A tryptophan, flanked by a proline and a lysine, is the landmark of this site on a bacterial HNH endonuclease. Nearby lie a histidine-bearing strand and several charged side chains, and the binder facing them is a helical miniprotein of 75 residues. Every structure and binding effect here is a computed prediction, and none was measured in a lab.

Target sequence: MDSIIENEINKDPSLTNTEREQLIKSRVGQGKFRESLIKYWKKCSITGCGKVDTLRASHIKPWKDSNHNERLDVFNGLLLTPNLDVLFDKGLISFDKFGGIIVSKDLTKVDLNALGISKSIKIDLAPEHEKYMSWHRENIYCSG

Starting binder: QGPFARFPGDPEALERLDELYAIGKRLLSEIRGGDPALEAELEALKDVVARHGPDEAIRAAVPVILRILEALRRQ

At the start, the end of the binder's helix 2 meets the target's Trp63, Lys64, Asp85 and Asp89, while helices 1 and 3 lie along the target's N-terminal helices. Each round mutates the working design, meaning the best binder so far, and is compared with it.

Round 1 is E56A, in helix 3. The binder's Glu56 forms a salt bridge with target Arg34, lies against target Arg56 and Ala57, and hydrogen bonds to the Ala57 backbone. Predicted affinity decreases sharply, and the mutation is dropped. The model finds no reliable placement for this binder, suggesting that the carboxylate anchors it in a way a methyl group cannot.

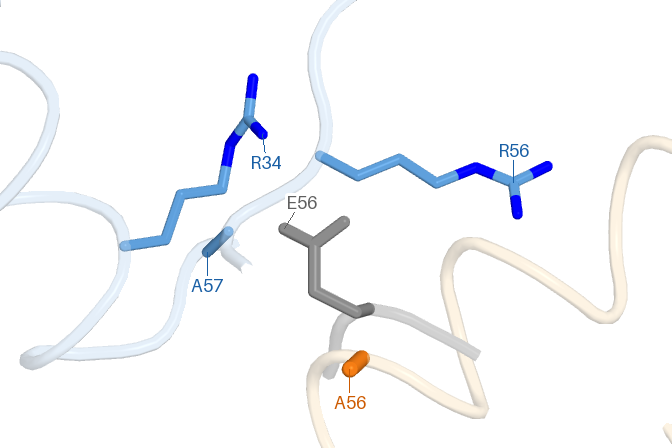
E56A beside target Arg34, Arg56 and Ala57, with the old side chain gray, the new one orange and target residues blue. Each close-up shows one of several predicted models, with close polar atoms joined by dashes; the text counts only contacts that most of the models share.

Round 2 tries A50D in helix 2, where alanine touches target Lys64 and makes backbone hydrogen bonds with it and Trp63. Computed binding goes up, and this becomes the working design. Aspartate keeps those contacts while the binder shifts, bringing its Leu20 against target Leu23 and Ser26. A negative charge near the lysine may help, though no salt bridge appears.

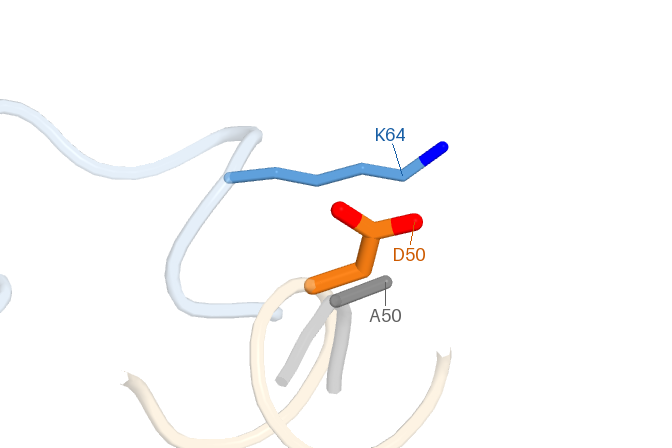
A50D next to target Lys64.

Round 3 pairs L27V in helix 1 with R73Q in helix 3. The leucine rests on target Ser14, and the arginine forms a salt bridge with target Asp12. The predicted effect is negative, so neither is kept. Valine only grazes target Asn10, and glutamine target Asn17. Lost reach, lost charge or both could be responsible.

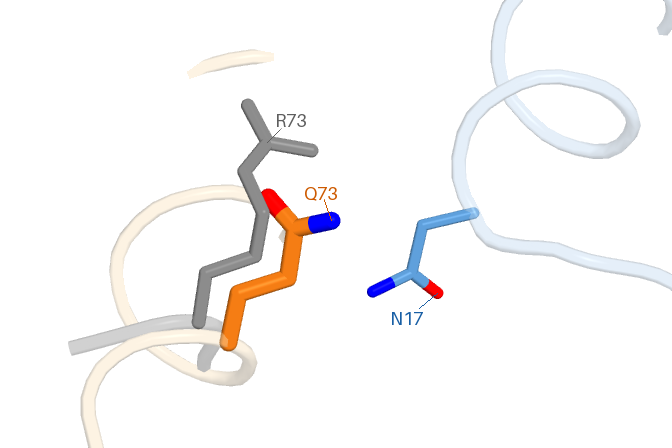
R73Q near target Asn17, with the old binder laid onto the new pose.

Round 4 makes R59H in helix 3. This arginine hydrogen bonds to the backbone of target Asp53 and presses against target Arg34, another positive charge. Predicted affinity increases, and the mutation stays. Histidine keeps the backbone bond and now hydrogen bonds to Arg34, so a largely neutral ring probably replaces repulsion with attraction.

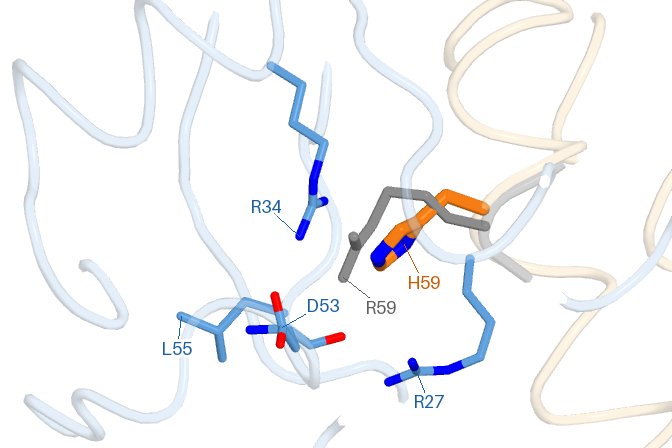
R59H among target Arg27, Arg34, Asp53 and Leu55.

Round 5 changes the binder's N-terminal loop with P8L/G9V. The proline lies against target Trp63, which the glycine just brushes. By the model, this variant is less likely to bind, and it is set aside. Valine reaches the tryptophan, but leucine holds no lasting contact. The loop's shape may depend on proline, glycine or both.

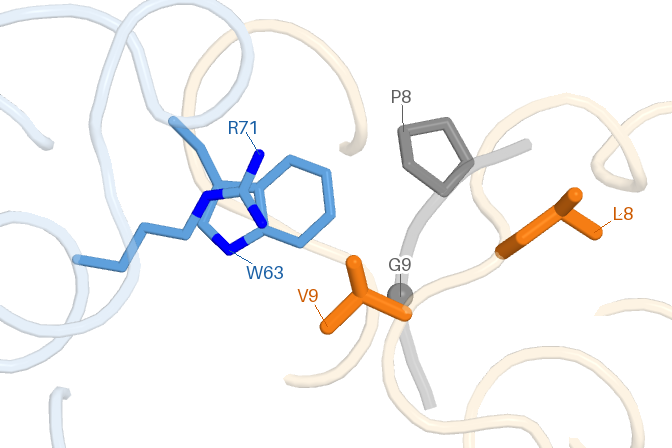
P8L/G9V with target Trp63 and Arg71.

Round 6 combines D50R/A60E. The aspartate touches target Lys64 and bonds to its backbone, while the helix 3 alanine skims target Arg56. Computed binding goes down steeply, and both are discarded. Arginine keeps the Lys64 contacts and glutamate forms a salt bridge with Arg56, but the binder shifts and helix 1 loses contact with target Gln22 and Ser26. Placing arginine beside lysine is a plausible cost, though the two mutations cannot be separated.

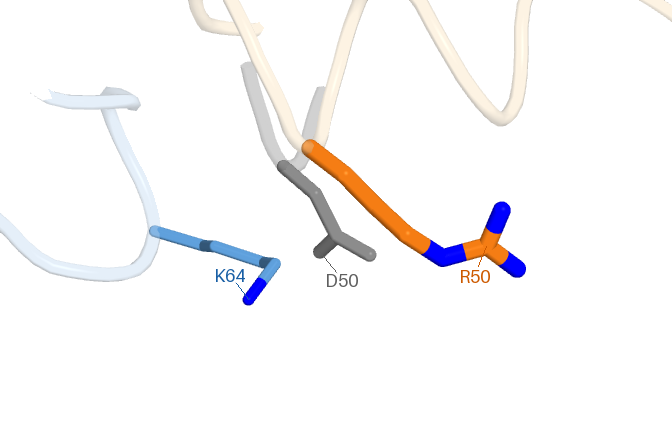
D50R next to target Lys64.

Round 7 tests D50E, lengthening the acid that sits against target Lys64. Predicted affinity is essentially unchanged, and aspartate stays. Glutamate makes the same contacts, which fits charge mattering more than length here.

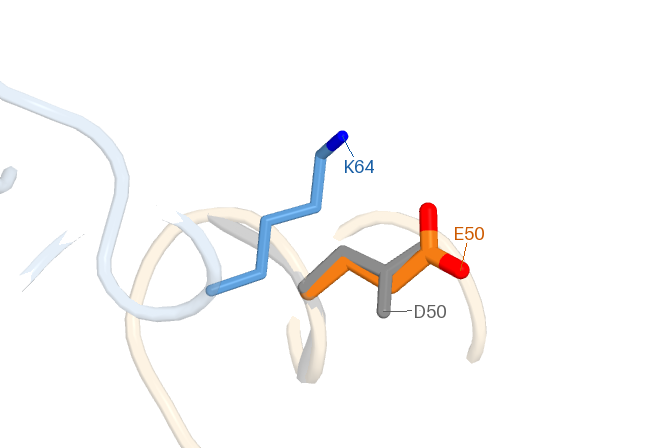
D50E next to target Lys64.

Round 8 introduces A60V/P63R in helix 3. The alanine is at the edge of target Arg56, and the proline has no lasting target contact. The pair is computed to be favorable and joins the working design. Valine settles against Arg56, while arginine lightly meets target Ile5, Asp53 and Thr54. Closer packing, a charge near Asp53 and removing a proline from a helix could each contribute.

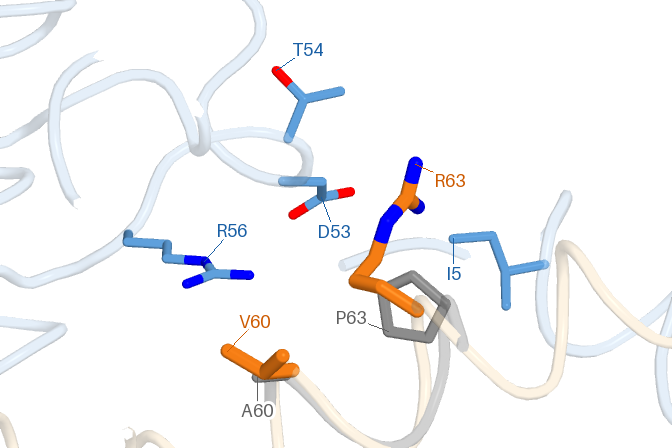
A60V/P63R with target Ile5, Asp53, Thr54 and Arg56.

Round 9 is R16Q/V60E. The helix 1 arginine lies against target Ser26 and the like-charged Lys25, and the valine against target Arg56. Predicted affinity decreases, so the pair is rejected. Glutamine removes the like-charge pairing but makes only faint contact. Glutamate forms a salt bridge with Arg56, yet the binder's His59 loses its hold on target Asp53, which may outweigh that gain.

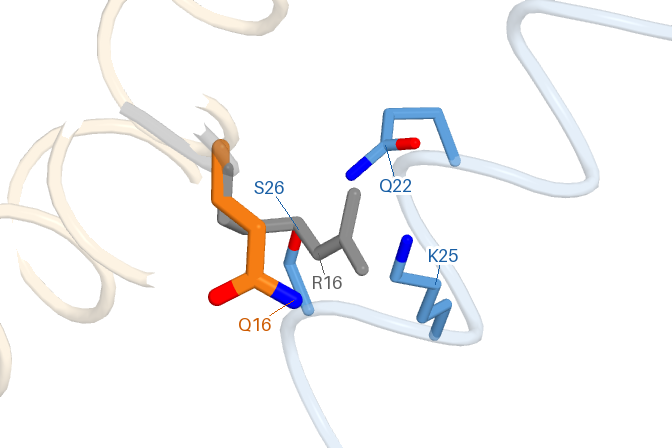
R16Q near target Gln22, Lys25 and Ser26.

Round 10 trims helix 3 with V62A, where valine contacts target Leu23 and Arg27. Computed binding holds about level, and the working design keeps valine. Alanine only brushes those residues and target Ser26, so the valine's bulk seems to add little.

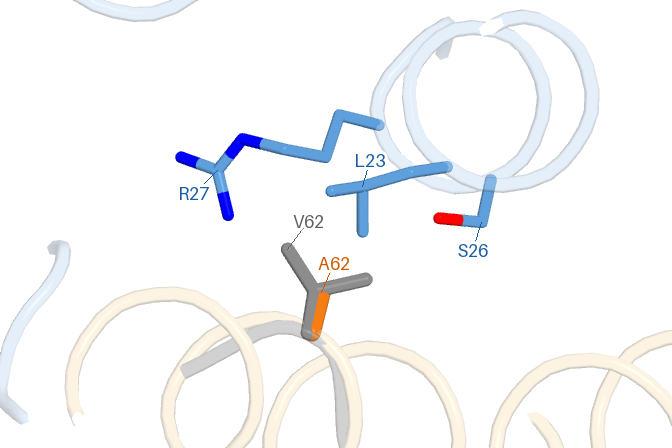
V62A facing target Leu23, Ser26 and Arg27.

Round 11 brings G53V/I58T. The glycine, in the turn between helices 2 and 3, grazes target Trp63, and the isoleucine rests on target Ser26. The predicted effect is strongly negative, and neither carries forward. Valine now contacts Trp63 and threonine still meets Ser26, but the binder's Asp50 and His52 lose their hydrogen bonds to the backbones of target Lys64 and His59, respectively. A branched residue may distort the turn, although the threonine could share the blame.

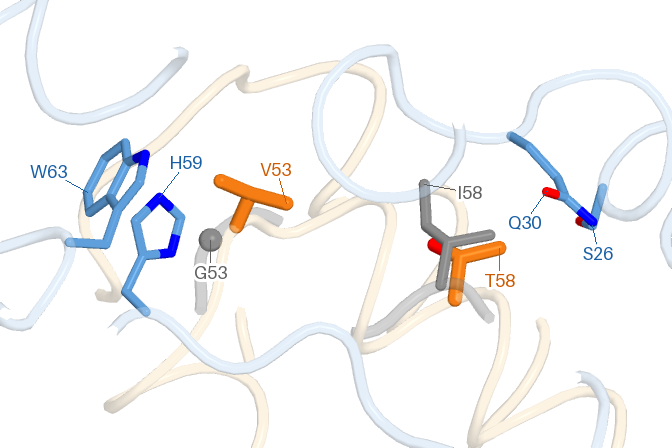
G53V/I58T with target Ser26, Gln30, His59 and Trp63.

Round 12 tries I58W/R63H. The isoleucine sits on target Ser26, and the arginine loosely meets target Ile5, Asp53 and Thr54. The model rates this binder less likely to bind, and it is dropped. Histidine gains a hydrogen bond to the Asp53 backbone, while tryptophan only skims target Ser26 and Gly29. A poorly fitting ring or the lost positive charge might explain it.

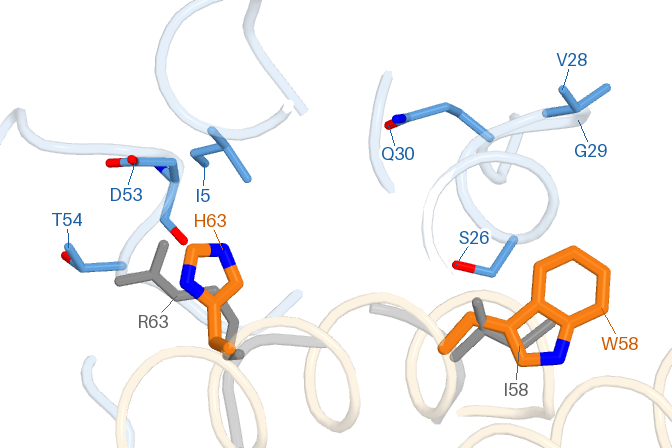
I58W/R63H with target Ile5, Ser26, Gly29, Asp53 and Thr54.

Round 13 makes V60E alone, replacing the valine that lies against target Arg56. It is computed to be unfavorable, so valine remains. The salt bridge with Arg56 forms again, and the binder's His59 again loses its bond to the backbone of target Asp53. Burying a charge near that aspartate may cost more than the bridge repays, and this mutation could account for the round 9 result by itself.

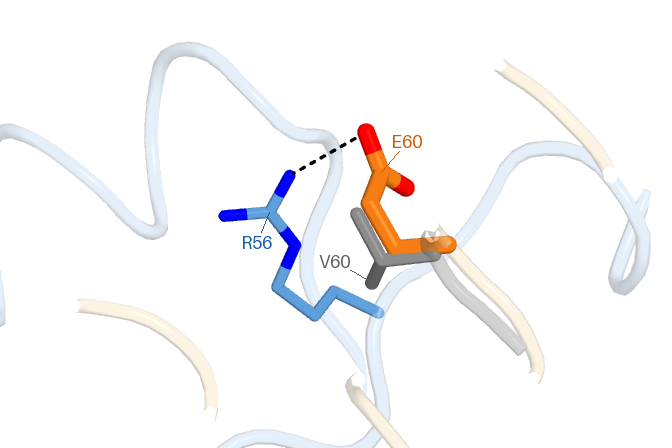
V60E next to target Arg56.

Round 14 swaps isomers with L66I, at a helix 3 leucine touching target Ile5 and Ile9. Predicted affinity hardly moves, and leucine is retained. Isoleucine keeps Ile5 but not Ile9, so this greasy patch appears to tolerate some change of shape.

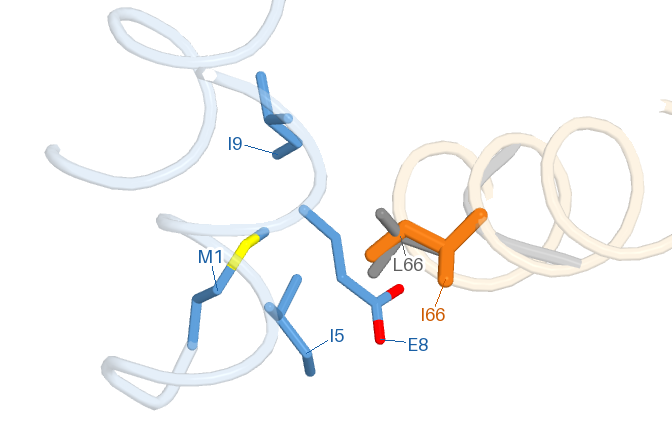
L66I near target Met1, Ile5, Glu8 and Ile9.

Round 15 alters helix 2 with V49F/H52T. The valine just reaches target Trp63. The histidine lies against target Ser58 and hydrogen bonds to target Asp85, Asp89 and the His59 backbone. Computed binding goes down by a wide margin, and the pair is discarded. Phenylalanine contacts Trp63, but threonine makes none of those hydrogen bonds. Losing that network is the likeliest cause, though it is not tested alone.

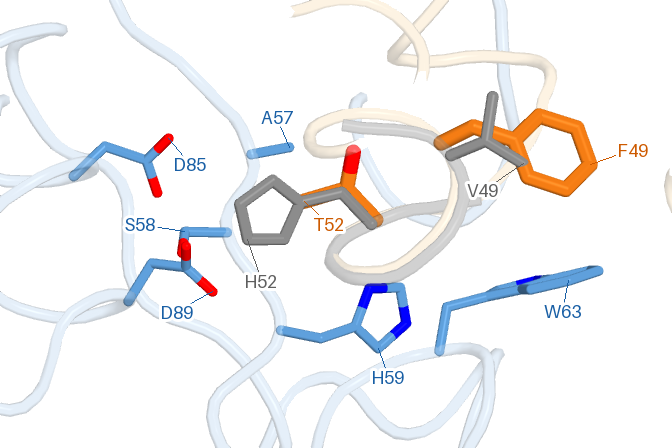
V49F/H52T with target Ser58, His59, Trp63, Asp85 and Asp89.

Round 16 is E19M/R73K. The helix 1 glutamate touches target Gln22, and the arginine forms a salt bridge with target Asp12. The predicted effect is about neutral, leaving the working design as it is. Methionine still meets Gln22, while lysine makes only slight contact with Asp12, hinting that this outlying bridge is not essential.

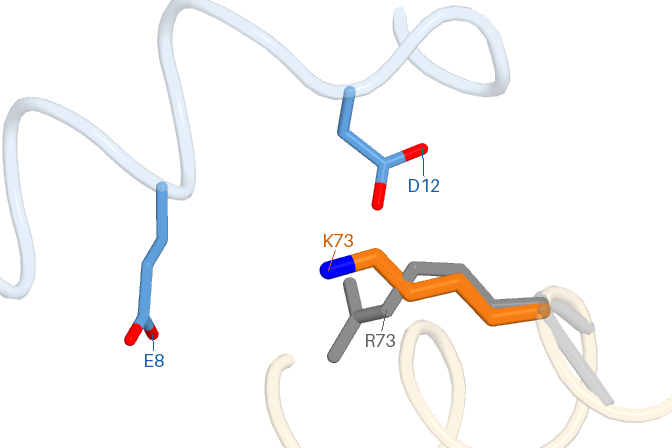
R73K near target Glu8 and Asp12.

Round 17 combines R51Y/V62S. The helix 2 arginine lies against target Asp89 and hydrogen bonds to the backbones of that residue and Trp63, while the valine contacts target Leu23 and Arg27. Predicted affinity increases, and both are adopted. Tyrosine keeps those bonds and adds contact with target Pro62, serine hydrogen bonds to Arg27, and the binder's Asp47 gains a salt bridge with target Lys90. A ring against proline and a hydroxyl beside arginine both make chemical sense, so either could be responsible.

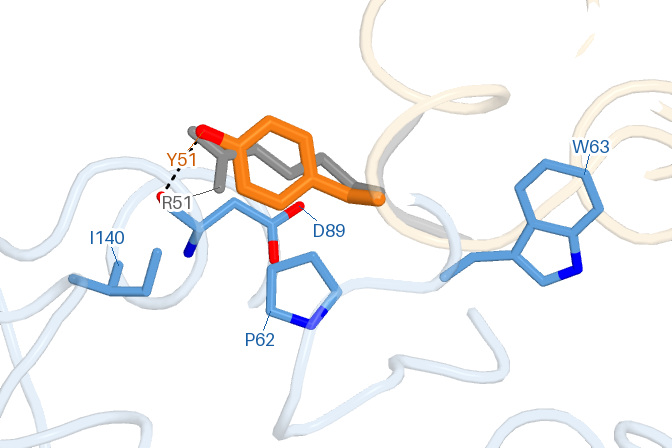
R51Y with target Pro62, Trp63, Asp89 and Ile140.

Round 18 tests L20Y/D55N. The helix 1 leucine rests on target Leu23 and Ser26, and the helix 3 aspartate on target Gly31. Computed binding goes down, and neither is kept. Tyrosine retains its contacts and bonds to the Leu23 backbone, but asparagine loses steady contact and the binder's Ile58 and Leu66 leave target Ser26 and Ile9. The larger ring may displace helix 3, or the lost charge may matter.

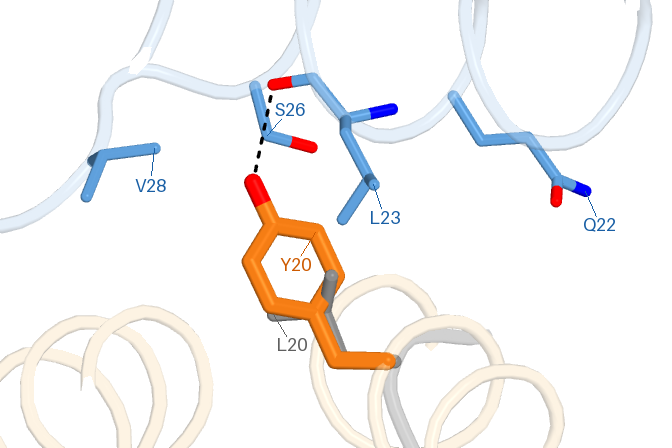
L20Y near target Gln22, Leu23, Ser26 and Val28.

The best design overall comes from round 17 and carries A50D/R51Y/R59H/A60V/V62S/P63R. Its interface is modelled with confidence, and its predicted affinity is far higher than that of the starting binder.

Final binder: QGPFARFPGDPEALERLDELYAIGKRLLSEIRGGDPALEAELEALKDVVDYHGPDEAIHVASRVILRILEALRRQ

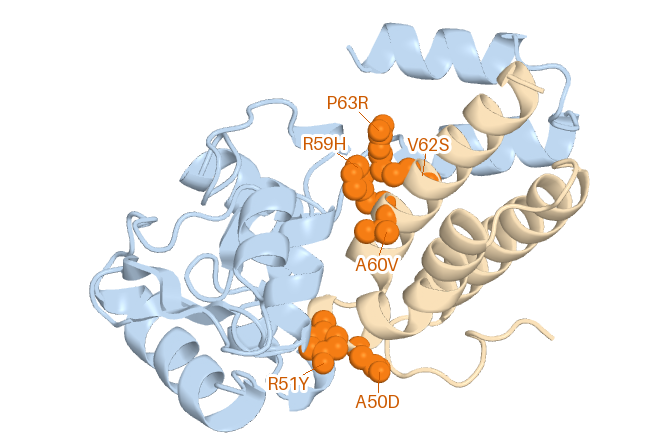
The final complex, with the target pale blue, the binder pale orange and side chains that differ from the start as orange spheres.

The predictions favor a binder anchored by Glu56, which engages target Arg34 and the Ala57 backbone, and probably by His52, which bonds to target Asp85, Asp89 and His59. They favor an acid at binder position 50 beside target Lys64, histidine over arginine at 59 beside target Arg34, and valine over glutamate at 60 against target Arg56. Tyrosine at 51 with serine at 62, and arginine at 63 near target Asp53, are also favored, though only as parts of pairs. Binder position 66 accepts leucine or isoleucine against target Ile5.

The predictions argue against stripping the anchors' polar groups or adding an acid at 60, even when it makes a salt bridge. With less certainty, since these come from paired mutations, they also discourage arginine at 50, replacing the binder's Pro8, Gly9 or Gly53, and large aromatics at 20 or 58.